# Varying a nanobody against a bacterial terminase

The target was a terminase from bacteria.

Target sequence: MMALKNYTSQVSASRSISLIEDKLAHHGARQILKEYTADGRVACIAFIMHINGIELPFHLPARIEACEKVLKAKVRRPNKATYKRIHDQAERTAWKILADWVDAQMAMIELAQVDVLEVFLPYLFDRAKRQTFYQALQTQGFQKALPAFCSVTESKGGD

Starting nanobody, numbered sequentially along the chain: EVQLVESGGGVVQPGGSLRLSCAASGFTITDPDMYWYRQAAGIERELIASILSDGSTWYADSVKGRFTISRDNSENTMYLQMNSLRAEDTGLYYCVKEETTLSSPRYSTLELHWGQGTLVTVSS

A model of the two together, with the target as the first chain:
Amino acid sequence: MMALKNYTSQVSASRSISLIEDKLAHHGARQILKEYTADGRVACIAFIMHINGIELPFHLPARIEACEKVLKAKVRRPNKATYKRIHDQAERTAWKILADWVDAQMAMIELAQVDVLEVFLPYLFDRAKRQTFYQALQTQGFQKALPAFCSVTESKGGD
Amino acid sequence: EVQLVESGGGVVQPGGSLRLSCAASGFTITDPDMYWYRQAAGIERELIASILSDGSTWYADSVKGRFTISRDNSENTMYLQMNSLRAEDTGLYYCVKEETTLSSPRYSTLELHWGQGTLVTVSS
């Protein structure tokens, strides 16, 4: 099996989402928003944290479609019922994995192994462009951003 | 109670100008982040300009230098000045309000309030 980590969770997406909300609120999230798809499923959790005197918004997507794509790649001759079953499983798995990840990150924050911004920086939301920091780096070109953070001088300084 | 009414669309020749208006009611225009989106036929909606509650602005590369977003608190209205219009600017233009402000101490839902849109056609 090359798809998910064989994670066949029976935990509903809504339970996993509730656990994420609880962990975020316990660690200082002041506003938490769920963004829904047209069919009533949660696609993204947005939240706001107060960090260093600034209130910063974050968007945390479940990326259900990415999970679903991986599951579909292993199915021969899928029909409409198969696609629905895979979509439902992908939803549960995506949210459960994300909840487990958030839980681990919060434990590391409590133990001072990382700070909040260090964990969530890729998800920092630019309200003006309505995109995350990671999306902005992808749009800009990752190689362009990397030289700006490195002390390697072999790159030409022109760009 | 929140209402956004766009106006100012129409037919204009390439190189021409239009000024779109978005009259707001039920809130003060300077309190939330505000946006202009556009949608050409058969294409998904595109964010083209924003003005945040703190007054800072942003523009998509496709319109930067040609379009200007502004607001007038005395008229409770947001504007989009569109200059040097091109055929590819043709589309339905939407005024959009976001409720992402941090004035509430409780958890809240982010909402996007969309106007009905005003049509801009750039043709010879």

All structures and binding effects here are model predictions, and experiments might show something different.

## T100I

The first variant put isoleucine in place of T100, a residue in the nanobody's CDR3 loop with no lasting target contact. Predicted affinity was essentially unchanged, so the starting design remained the template, the best design so far.

I100 rested against target L33, while binder Y107 met target E21 and binder S108 formed a backbone hydrogen bond with target I32. These added contacts brought no clear benefit.

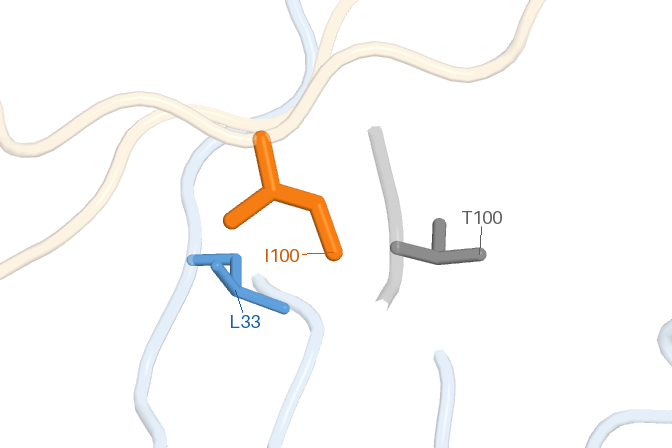
T100I beside target L33, with the old side chain in gray, the new one in orange and the target in blue. Only one of the repeated predictions is pictured each time, with dashes for its possible hydrogen bonds; only those that persist from model to model count as bonds in the text.

## S104P

S104, also in CDR3, only grazed target Q31. With proline there, the nanobody was predicted to bind more tightly, and this variant became the template.

P104 had no consistent partner on the target, but the binding pose shifted. Proline restricts the backbone, so it may have favored a loop shape that placed other residues better.

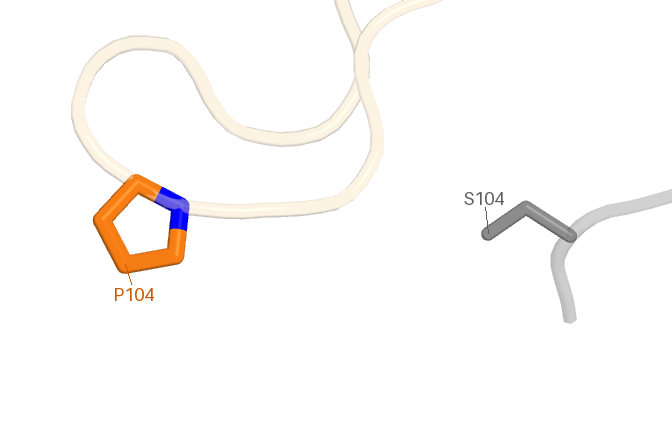
S104P, with no target residue near enough to be drawn.

## E111R

Next, arginine reversed the charge of CDR3's E111, which had no regular contact with the target. The mutation was expected to reduce affinity and was dropped.

R111 found no stable partner either, so the contacts did not explain the decline.

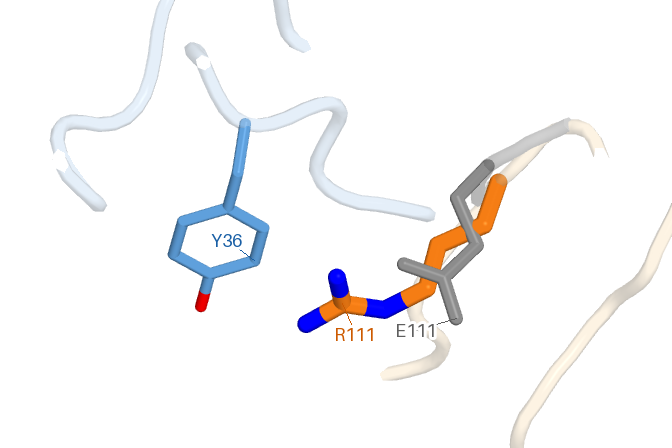
E111R, shown with target Y36.

## S50R

In CDR2, S50 sat against target A128 and hydrogen-bonded to its backbone. Changing it to arginine made the nanobody far less likely to bind, by the model.

The variant could not be placed reliably on the target. Arginine was probably too long for a spot where a small hydroxyl had reached the target's main chain.

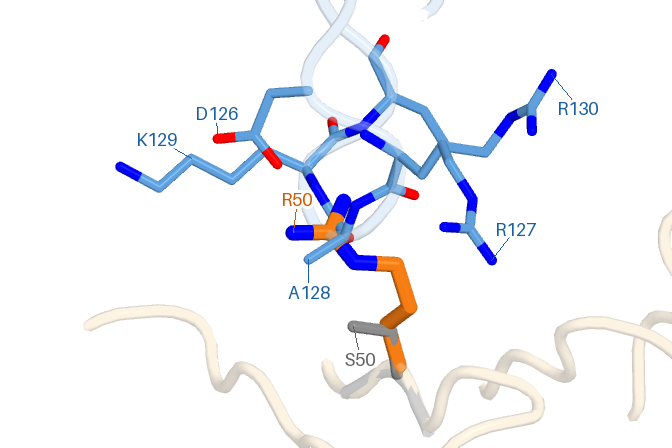
S50R laid onto the template's pose, near target residues D126 to R130.

## S108F

In the template, CDR3's S108 made a backbone-to-backbone hydrogen bond with K34, on a strand of the target. The phenylalanine variant was predicted to bind more weakly.

In a shifted pose, F108 lay against target A46 and I48, and binder L110 reached target E35. However, target R130 lost its hydrogen bond to binder Y35 and its salt bridge to binder E98, and binder T100 left target L33. Accommodating the ring apparently cost more than the new packing returned.

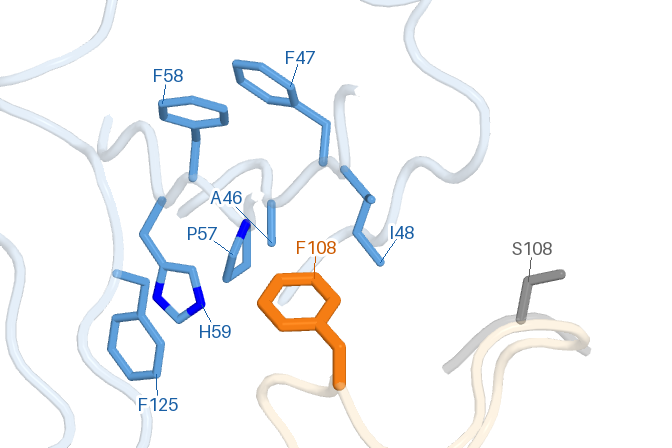
S108F among target residues including A46, I48 and H59.

## D33G

D33 in CDR1 formed a salt bridge with target R127. Replacing it with glycine was expected to reduce affinity sharply.

No dependable pose emerged. Glycine removed both the negative charge and the side chain facing R127, which likely deprived the nanobody of an anchor.

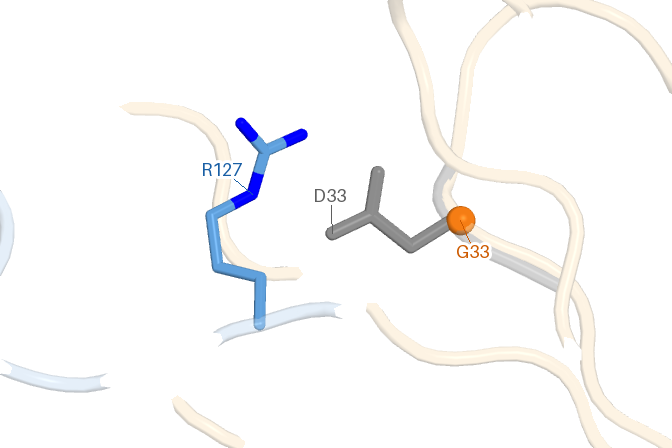
D33G laid onto the template's pose, beside target R127.

## D33T

Threonine was then tried in place of the same aspartate, the partner of target R127. By the model, this variant was much less likely to bind than the template.

Again the complex had no convincing arrangement. A short, neutral hydroxyl side chain seemed unable to stand in for the carboxylate.

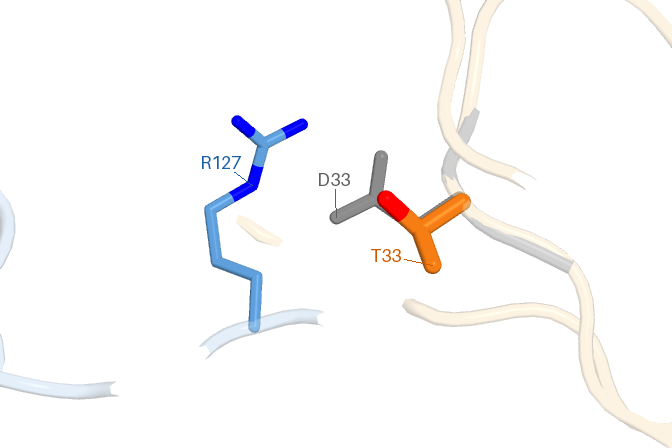
D33T laid onto the template's pose, with target R127.

## L112F

CDR3's L112, which leaned on target R130, was enlarged to phenylalanine. Weaker binding was predicted.

F112 still touched R130, and binder L110 picked up target E35, but R130 lost its hydrogen bond with binder Y35 and its salt bridge with binder E98. The larger ring may have nudged the arginine away from these polar partners.

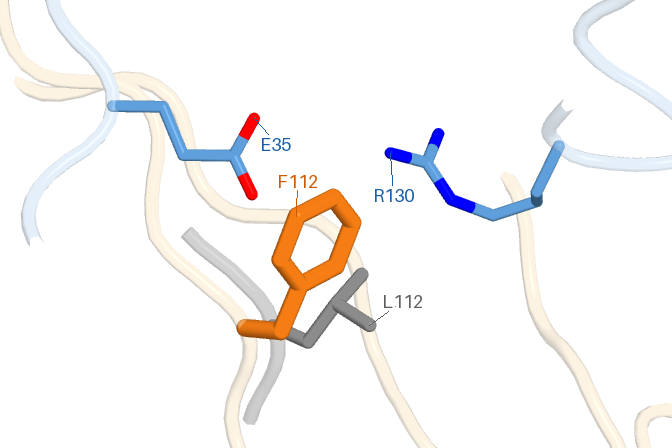
L112F with target E35 and R130.

## D33L

Another variant exchanged binder D33, and its salt bridge to target R127, for leucine. It was predicted to bind more weakly than the template, though the drop was smaller than with glycine or threonine.

L33 of the binder lay along R127, which gained a salt bridge to binder E98 and lost contact with binder L52. Leucine's packing and the substitute charge pair plausibly made up part of the loss.

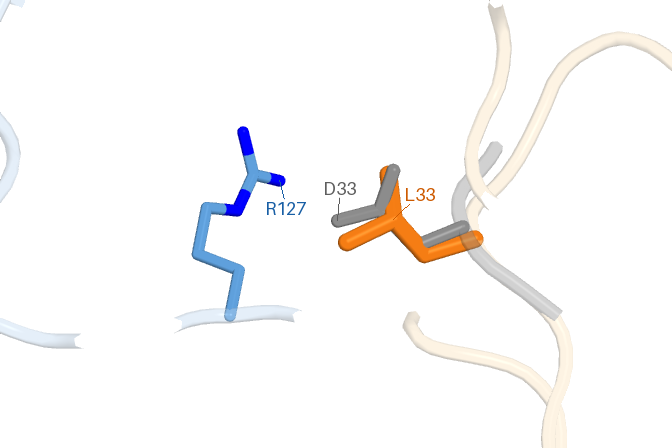
D33L next to target R127.

## W58Y

W58 in CDR2 covered target A128 and K129. A change to tyrosine left the nanobody less likely to bind, according to the model.

Y58 touched the same residues, so no missing partner accounted for the result. Its smaller ring perhaps covered this target loop less fully than tryptophan had.

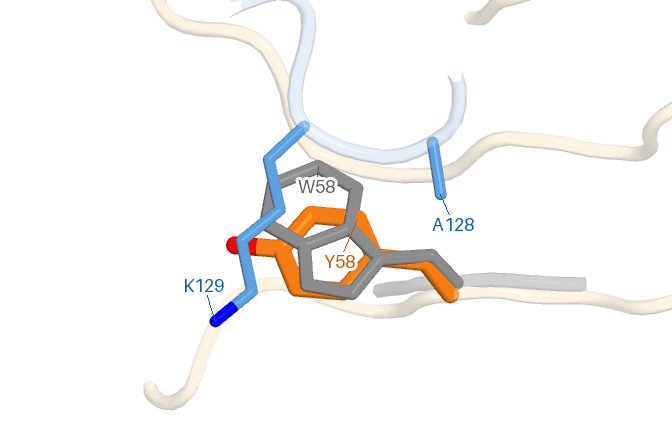
W58Y against target A128 and K129.

## Y35G

CDR1's Y35 hydrogen-bonded to the backbone of target R127 and met target R130 through both packing and a hydrogen bond. Mutating it to glycine was expected to reduce affinity greatly.

G35 held no lasting contact, and the pose moved. Binder L110 gained target E35 and H59, but binder T100, S108 and T109 lost their respective contacts with target L33, K34 and Y36. The tyrosine thus appeared both to grip the target loop and to keep CDR3 aligned with the strand.

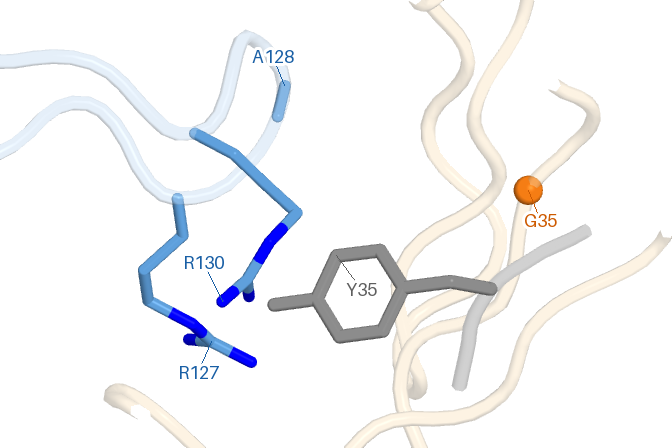
Y35G with target R127, A128 and R130.

## S108G

Binder S108, whose backbone paired with that of target K34, was changed to glycine. The model predicted tighter binding, and the mutation joined S104P in the template.

G108 made backbone hydrogen bonds with both I32 and K34 of the target. Nearby, binder R106 gained hydrogen bonds to the backbones of target A25 and A29, plus a main-chain pairing with target Q31. Being small and flexible, glycine probably let CDR3 settle along the strand, which would also fit the poorer result with bulky phenylalanine.

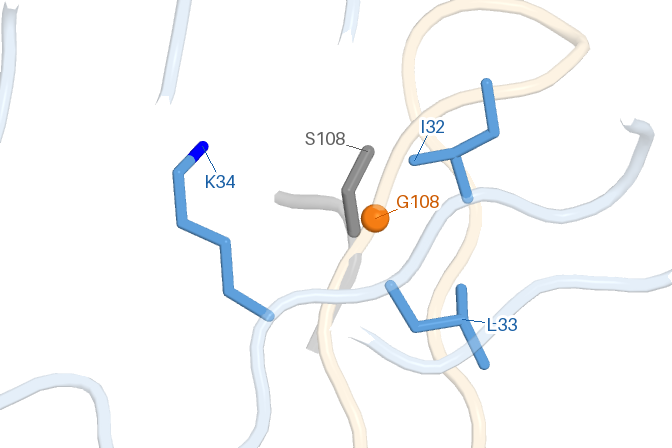
S108G alongside target I32, L33 and K34.

## W58Q

On the new template, glutamine replaced the binder's W58 over target A128 and K129. This variant was predicted to bind far more weakly.

Q58 still reached both residues, but the pose changed and binder R106 lost its hydrogen bonds to target A25, A29 and Q31. Together with W58Y, this suggested that a broad aromatic surface mattered here, perhaps by steadying the whole nanobody.

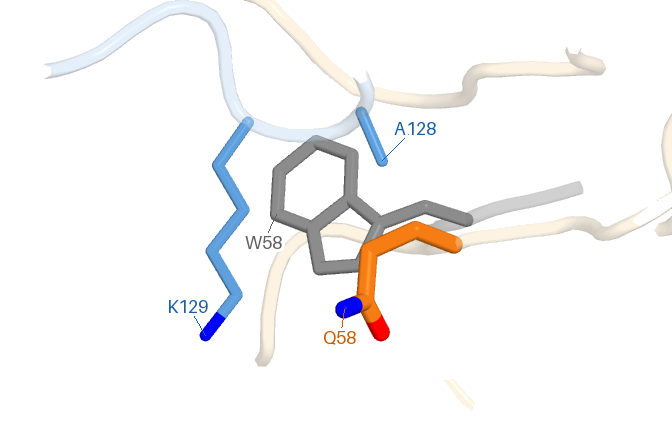
W58Q beside target A128 and K129.

## S50M

Methionine was substituted for binder S50, which touched target A128 and hydrogen-bonded to its backbone. The model judged binding much less likely.

As with arginine, no trustworthy pose was found. Since methionine is neutral, excess size and loss of the hydroxyl were likelier shared causes than charge.

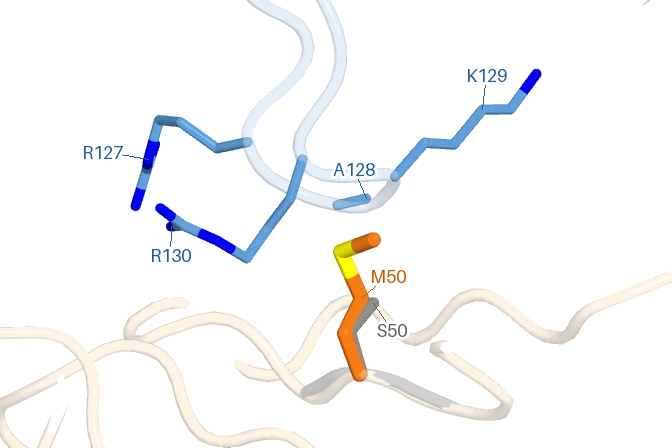
S50M laid onto the template's pose, near target residues R127 to R130.

## E111R on the S104P+S108G template

Binder E111 still lacked a steady target partner when arginine was tried there again. This time the mutation was expected to enhance affinity, and it was kept.

R111 lay against target Y36, whose aromatic ring suits arginine's long chain and flat, charged tip. The templates in the two attempts differed only by S108G, so the benefit depended on that glycine, possibly because it repositioned CDR3 and brought Y36 within reach.

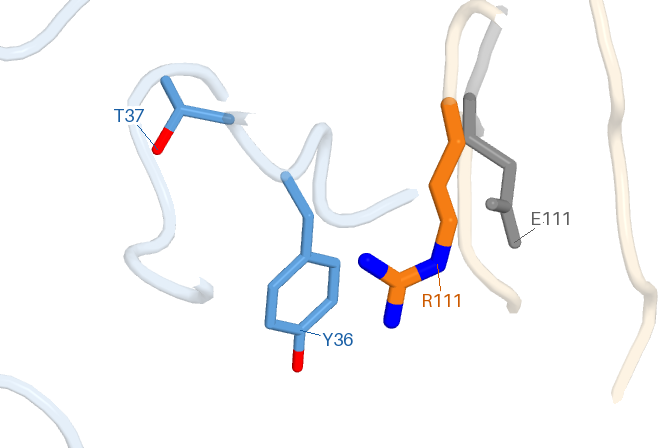
E111R with target Y36 and T37.

## S104P+S108G+E111R

The best design overall carried these three CDR3 mutations. It was predicted to bind far more tightly than the starting nanobody, with a confidently modelled interface.

Final sequence: EVQLVESGGGVVQPGGSLRLSCAASGFTITDPDMYWYRQAAGIERELIASILSDGSTWYADSVKGRFTISRDNSENTMYLQMNSLRAEDTGLYYCVKEETTLSPPRYGTLRLHWGQGTLVTVSS

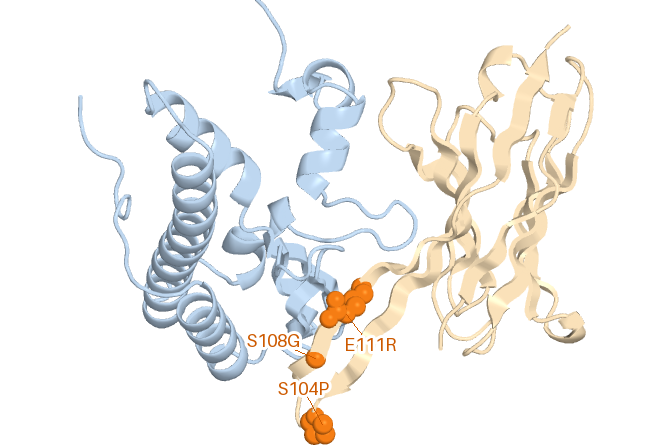
The final complex, with the target in pale blue, the nanobody in pale orange and the S104P+S108G+E111R positions as orange spheres.

## What this target wants from a binder

The predictions favored a hold on two parts of the target. At the loop from R127 to R130, they preferred a binder with aspartate at 33 to pair with R127, tyrosine at 35 to span R127 and R130, a small serine at 50 against A128, and tryptophan at 58 over A128 and K129. Binder E98 added a salt bridge to R130, while L47, L52 and L112 supplied nonpolar packing.

At the target strand from I32 to Y36, they favored backbone pairing through binder R106, G108 and L110, flanked by packing from T100, Y107 and T109. This loop did best with proline at 104, glycine at 108 and, once that glycine was present, arginine at 111.

The changes to avoid, by the model, were long side chains at binder position 50, phenylalanine at 108 or 112, loss of the charge at 33, and trimming the aromatic residues at 35 and 58.